Substitutions in an antibody Fv modelled against SdhE

The target was the bacterial FAD assembly factor SdhE: MTTEAELNRLKWQCRRGMLELDLFLQNFLEGSYNKLPQKDQGLFAELLSNTDQDLYAWLTGQEEPSNEAFKRMVKLIRQQPKTIF

The starting Fv, with its heavy chain (HC) and light chain (LC) each numbered sequentially, was: VH: EVQLVESGPALVKPTQTLTLTCSFSGFSRSTSVIIFSWIRQPPGKALEWLALILSLGNMTYITYSSSLKTRLTISKDTSKSQVVLTMTNMDPVDTATYYCARILNTGPRNTYYFDLWGRGTLVTVSS VL: QPVLTQPPSASGTPGQRVTISCSGSSSNIGRNGVSWYQQVPGTAPKLLIYGNNNRPSGVPDRFSGSKSATSASLAISGLQSEDEADYYCAAIEDSRRLTLVFGGGTKLTVL

The two are predicted to dock like this:
Amino acid sequence: MTTEAELNRLKWQCRRGMLELDLFLQNFLEGSYNKLPQKDQGLFAELLSNTDQDLYAWLTGQEEPSNEAFKRMVKLIRQQPKTIF
Amino acid sequence: EVQLVESGPALVKPTQTLTLTCSFSGFSRSTSVIIFSWIRQPPGKALEWLALILSLGNMTYITYSSSLKTRLTISKDTSKSQVVLTMTNMDPVDTATYYCARILNTGPRNTYYFDLWGRGTLVTVSS
Amino acid sequence: QPVLTQPPSASGTPGQRVTISCSGSSSNIGRNGVSWYQQVPGTAPKLLIYGNNNRPSGVPDRFSGSKSATSASLAISGLQSEDEADYYCAAIEDSRRLTLVFGGGTKLTVL
Repeated sequence: MTTEAELNRLKWQCRRGMLELDLFLQNFLEGSYNKLPQKDQGLFAELLSNTDQDLYAWLTGQEEPSNEAFKRMVKLIRQQPKTIF
Repeated sequence: EVQLVESGPALVKPTQTLTLTCSFSGFSRSTSVIIFSWIRQPPGKALEWLALILSLGNMTYITYSSSLKTRLTISKDTSKSQVVLTMTNMDPVDTATYYCARILNTGPRNTYYFDLWGRGTLVTVSS
Repeated sequence: QPVLTQPPSASGTPGQRVTISCSGSSSNIGRNGVSWYQQVPGTAPKLLIYGNNNRPSGVPDRFSGSKSATSASLAISGLQSEDEADYYCAAIEDSRRLTLVFGGGTKLTVL
């Protein structure tokens, strides 16, 4: 179970200062993260330690991660529920 | 080849709502973020950015010129390959050529640019 | 007060080098890539420069761009009569919302 302190840390880590990344990561944290199994919650947190360049290339579909776990997590983030901002 | 073609009425009366359609085709480059945008240009005057619509996976992001925000609505119908702009409460000062354009962003930097433009459609607002 | 300011006109003779300025602020030009557009009268704008100094395929290498913390510049070397056109700079106005803005345009005359 994610504590309030841990959630606040994740919110900070999801702010990359780049619109595309912020939309993917912040919307996923707000709408999908709490519904994940704990294992996948940990994987999402680990994914955030990657560079903005890697995250951008993966989430926009330009490249795939070589790490199979990150490949699955990126797919989940890309397939999050339809939202209009 | 990607192509953008604007269509809509050539003449609109004051207070009416303008609806413009941008038909897009030929998307064969998919390695960059693709954003559709509307720009206008009154006769003899500067380009003015109006709106954009961005698709990111299942998410859609829309933003408008702050001065015209309350009058504009942009949408995209992927099944019809169209982007639609509506502008309410038209006034003679809104007479302009309206362009549809594609915006590309080629990386993590804020490097957004209009790489492809339609030929434009002139809309005259007159009583 | 326009967000991006360009001189309303510029001129040169064939073979010369001309520059067109685009003045903004550290919050727009300083943080974001600048792009330049050529518009021949009666036609749609055409991309010349993106990301401050990159030319798309098909744009002659006599067109170049540069940027400082608050301004950008388009340079045209070896000026030719077909370069007579209007030139616009553009940049992100607010990166948090992704709003964009054009300069007021510069009419280039080839004498």

All structures and outcomes here are computational predictions, and none was tested by experiment.

In round 1, HC L56F + HC P108I + LC L98I ranked lower than the starting design. In CDR-H2, HC L56 had rested against target E20, L23 and F24, whereas the larger phenylalanine kept only F24 and reached toward target L59 and T60. HC I108 lost the proline's contact with target M18, while LC I98 still met target L19. None of the substitutions was kept.

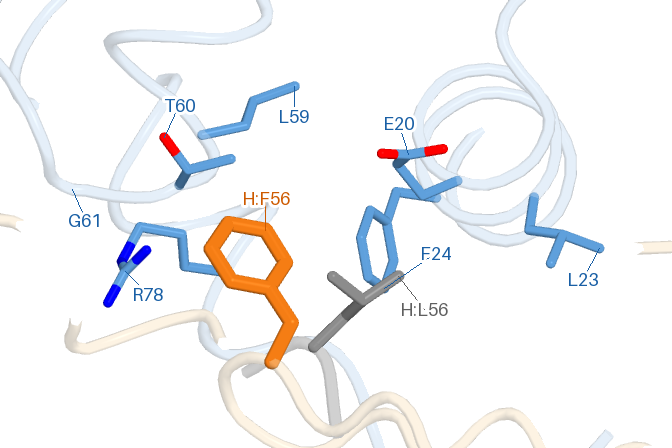
HC L56F near target E20, L23, F24 and T60, with the old side chain gray, the new one orange and target residues blue. Here and below, any dashes link polar atoms that lie close in one sampled model; only those that persist from model to model count as bonds in the text.

Round 2 tested HC V33D + HC L54R + HC Y61N, which greatly underperformed in silico. No reliable binding pose emerged. HC V33 had contacted target T60, and HC Y61 had covered target L19, L23 and F85. Replacing three hydrophobic side chains with polar or charged ones probably suited this surface poorly.

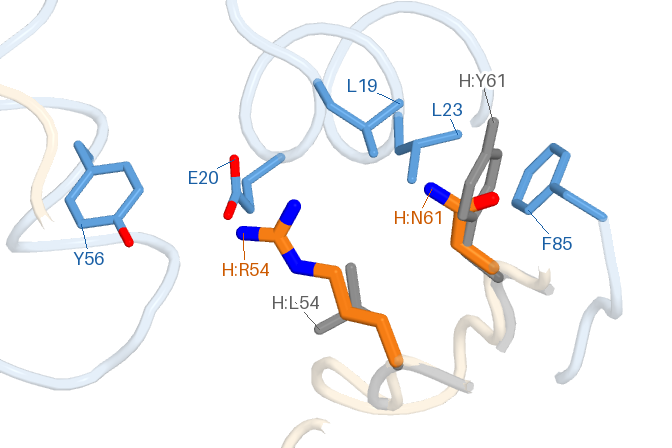
HC Y61N and HC L54R, overlaid on the earlier pose, with target L19, E20, L23 and F85.

With HC L56M + HC Y61M + LC R96L in round 3, predicted affinity fell. Both methionines found hydrophobic partners, and LC L96 grazed target L23 and F85, but the pose moved and HC N58 lost its hydrogen bonds to the backbone of target Q80 and T83. Flexible side chains may have located the loop less precisely.

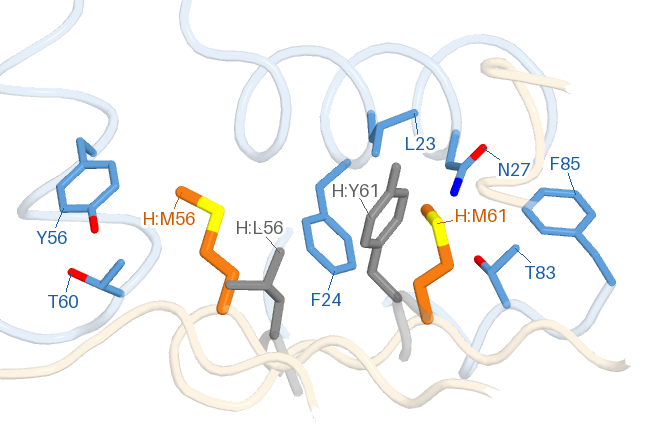
HC L56M and HC Y61M with target L23, F24, Y56 and F85.

HC G57I, in round 4, was expected to hurt binding. The CDR-H2 glycine had only brushed target F24 and R78, while isoleucine lay against R78, and HC N110 gained a hydrogen bond to the backbone of target G17. These added contacts did not explain the decline.

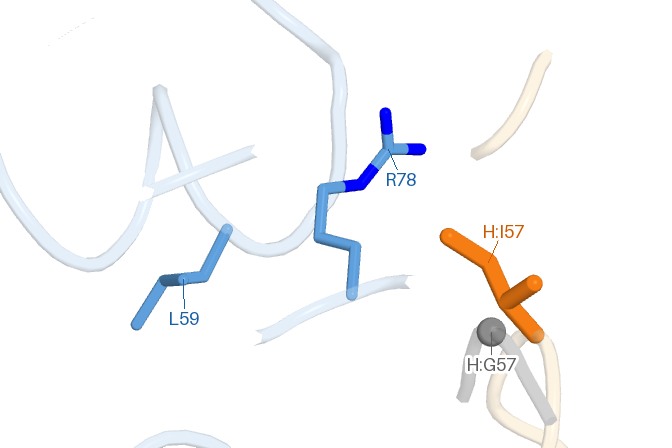
HC G57I beside target L59 and R78.

Round 5 combined HC L56I + HC N58Y + HC T60L and ranked lower. Isoleucine lacked the leucine's contact with target L23, and tyrosine traded the asparagine's hydrogen bond to the target Q80 backbone for packing against Q79. Either loss could have mattered. HC L60 retained the backbone pairing with target T83 and F85.

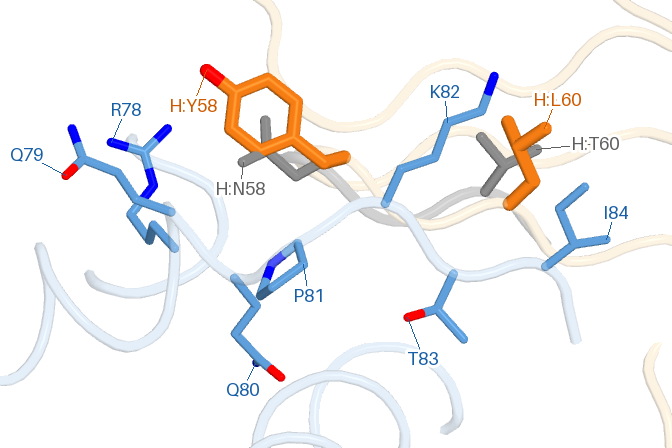
HC N58Y and HC T60L along target Q79 to I84.

In round 6, HC L54R alone ranked far lower. The leucine had made only marginal contact with target L19, yet arginine left no dependable pose, suggesting little room for a long, charged side chain. This substitution could by itself have accounted for round 2, leaving the effects of HC V33D and HC Y61N unresolved.

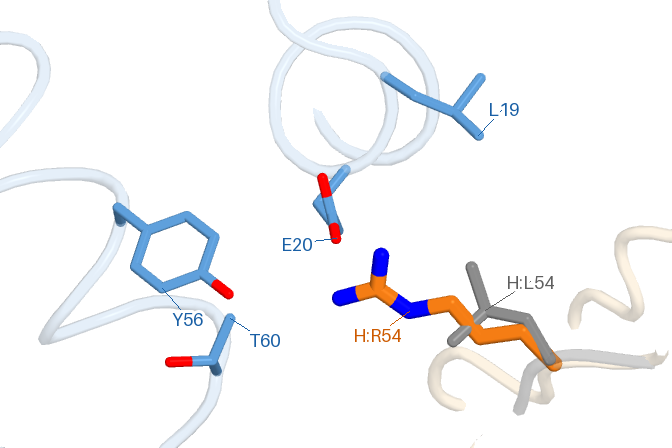
HC L54R, overlaid on the earlier pose, with target L19, E20 and Y56.

Predicted affinity was essentially unchanged by HC G107L in round 7. The leucine in CDR-H3 lay against target M18, Q53 and Y56, where glycine had merely skimmed M18 and Y56. The extra contact brought no evident benefit, and the starting design remained the running best.

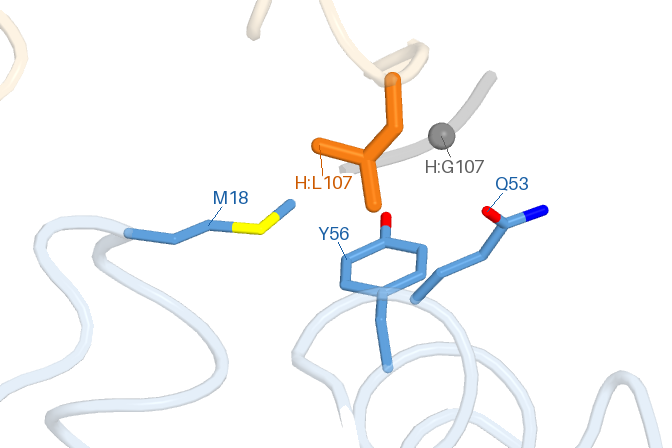
HC G107L with target M18, Q53 and Y56.

In round 8, HC M59L raised predicted affinity greatly. Like methionine, leucine sat against target L23, F24 and F85, but it touched Q80 in place of N27. Its shorter, less flexible side chain, branched away from the backbone, probably fitted this hydrophobic patch more closely. The variant became the running best.

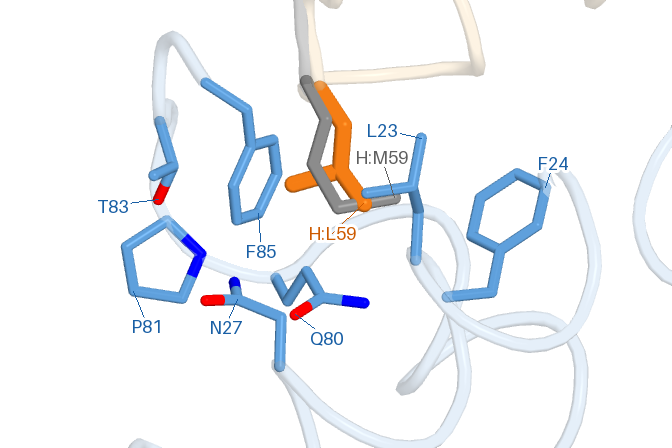
HC M59L among target L23, F24, N27, Q80 and F85.

LC L98G followed in round 9 and ranked far below the running best. This CDR-L3 leucine had provided the light chain's only steady contact, with target L19, and without it no reliable pose was found. Glycine removed that hydrophobic surface and may also have loosened the loop.

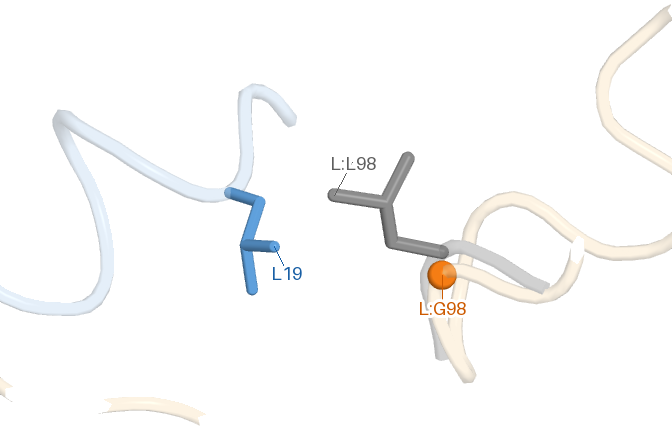
LC L98G, overlaid on the earlier pose, beside target L19.

Round 10 introduced HC S32A + HC T60E + HC Y112D, and predicted affinity dropped sharply. HC Y112 had both packed against and hydrogen-bonded to target E20, whereas aspartate put a like charge beside it, a plausible source of repulsion. HC A32 lost the serine's hydrogen bonds to target T60, and HC L56 came away from target E20 and L23. HC E60 preserved the backbone pairing.

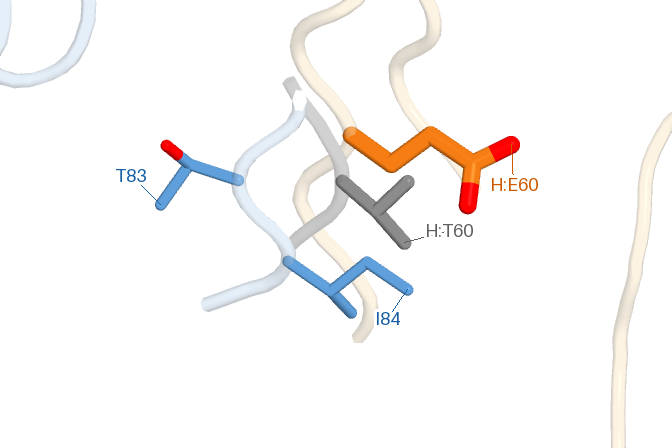
HC T60E beside target T83 and I84.

In round 11, LC R96Y underperformed the running best in silico. The arginine had only grazed target L19, and tyrosine made no lasting contact, so the interface offered little explanation.

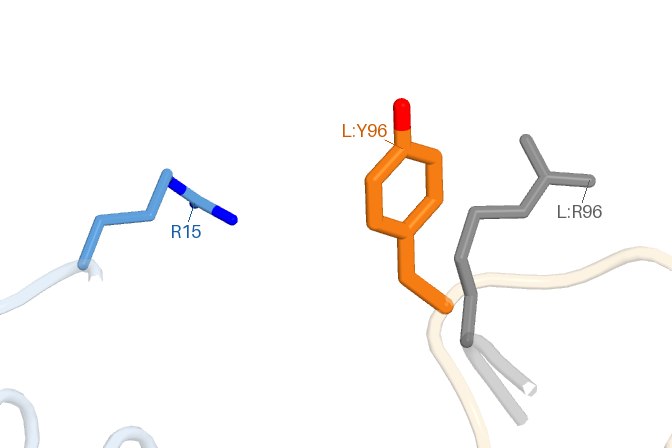
LC R96Y with target R15.

Predicted affinity rose in round 12 with HC G57V + HC P108T + LC N54K. HC V57 settled against target R78, and HC L54 now packed against target L19. HC T108, like the proline, hardly reached target M18, and LC position 54 had no stable target contact before or after. Valine could not be credited alone, particularly as isoleucine had also reached R78 in round 4 and ranked lower. All three substitutions entered the running best.

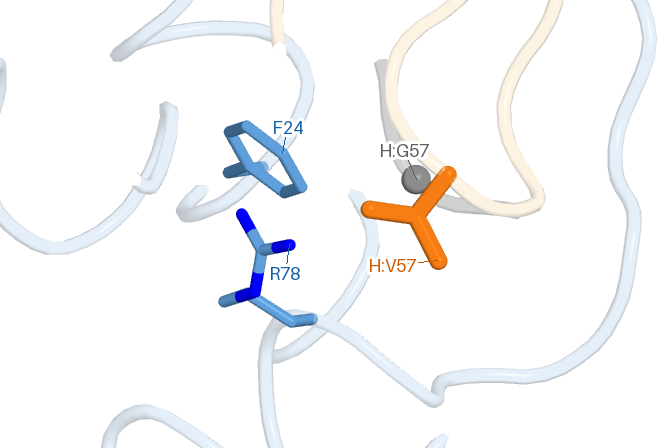
HC G57V beside target F24 and R78.

HC T60N + HC N105L + HC R109V, in round 13, was expected to hurt binding severely. The complex could no longer be placed with confidence. Leucine could not supply the side-chain hydrogen bond from HC N105 to target E20, and valine was probably too short to replace HC R109 against target G17. HC T60 had contacted target I84, and the three effects could not be separated.

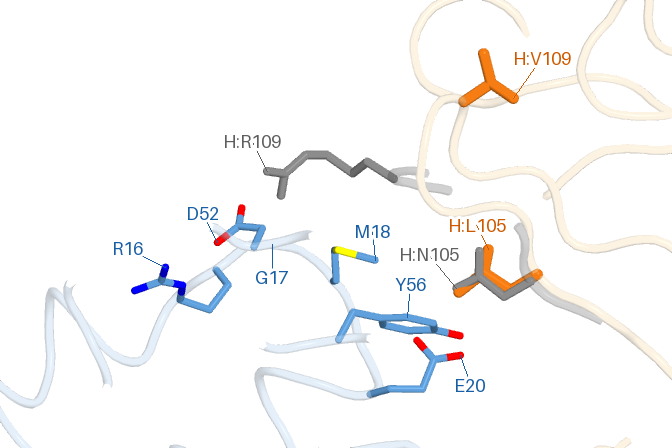
HC N105L and HC R109V, overlaid on the earlier pose, with target G17, M18, E20 and Y56.

For round 14, HC S30I + HC L59I + LC L98I ranked far lower. HC I59 and LC I98 kept the leucines' partners, but HC Y61 lost target F85, and HC I30 lacked the serine's faint contact with target G61. Branching next to the backbone may have disturbed the packing, although the small contact changes did not account for so large a decline.

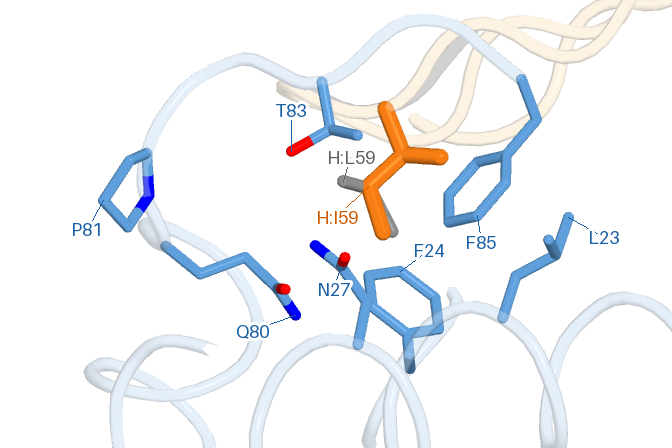
HC L59I among target L23, F24, Q80 and F85.

Round 15 applied HC G107L to the current running best, and predicted affinity fell. Leucine again met target Q53 and Y56 but missed M18, while HC L54 lost its packing against target L19. The result differed from round 7, so the effect apparently depended on the surrounding sequence.

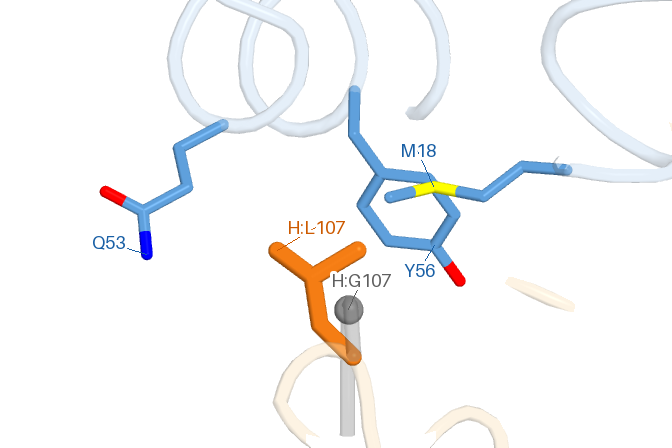
HC G107L near target M18, Q53 and Y56.

In round 16, HC Y112V underperformed by a wide margin in silico, yielding no trustworthy pose. Valine had neither the ring that had lain against target E20 nor the hydroxyl to hydrogen-bond with it. Together with round 10, this suggested that E20 needed a partner with both reach and a hydrogen-bond donor.

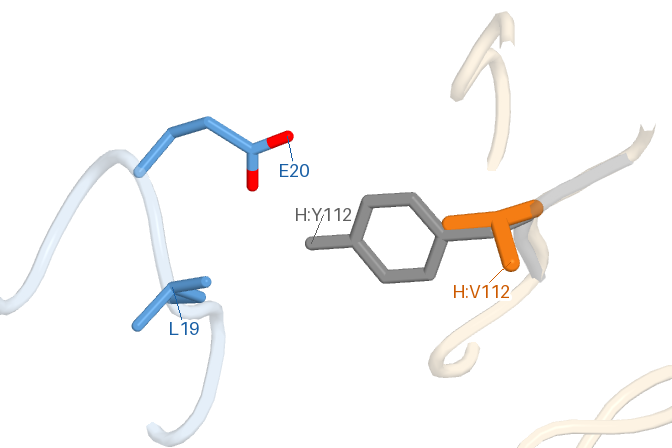
HC Y112V, overlaid on the earlier pose, with target L19 and E20.

The best design overall came from round 12 and carried HC G57V + HC M59L + HC P108T + LC N54K. It ranked far higher than the starting design, with a confidently predicted interface: VH: EVQLVESGPALVKPTQTLTLTCSFSGFSRSTSVIIFSWIRQPPGKALEWLALILSLVNLTYITYSSSLKTRLTISKDTSKSQVVLTMTNMDPVDTATYYCARILNTGTRNTYYFDLWGRGTLVTVSS VL: QPVLTQPPSASGTPGQRVTISCSGSSSNIGRNGVSWYQQVPGTAPKLLIYGNNKRPSGVPDRFSGSKSATSASLAISGLQSEDEADYYCAAIEDSRRLTLVFGGGTKLTVL

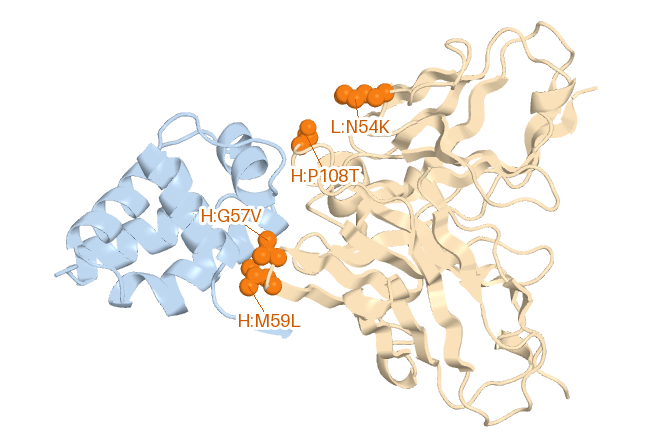
The final complex, with the target pale blue, the binder pale orange and side chains that differ from the start as orange spheres.

The predictions favored close hydrophobic cover of target L19, L23, F24 and F85, supplied by leucines at HC 54, 56 and 59 and LC 98 and by HC Y61. Leucine at HC 59 gave the clearest gain. Alongside this patch, HC N58, T60 and I62 paired with the backbone of target T83 and F85, and HC N58 also hydrogen-bonded to the Q80 backbone. Target E20 was best served by the hydrogen-bond donors HC Y112 and N105, while HC S32 bonded to the backbone of target T60 and G61. Valine at HC 57, against target R78, was favored only as part of a combination.

The predictions argued most directly against arginine at HC 54, glycine at LC 98 and valine at HC 112. A negative charge beside target E20 and isoleucine in place of the interface leucines appeared only in combinations, all of which ranked lower. Added bulk from isoleucine at HC 57 or leucine at HC 107 made new contacts without raising predicted affinity.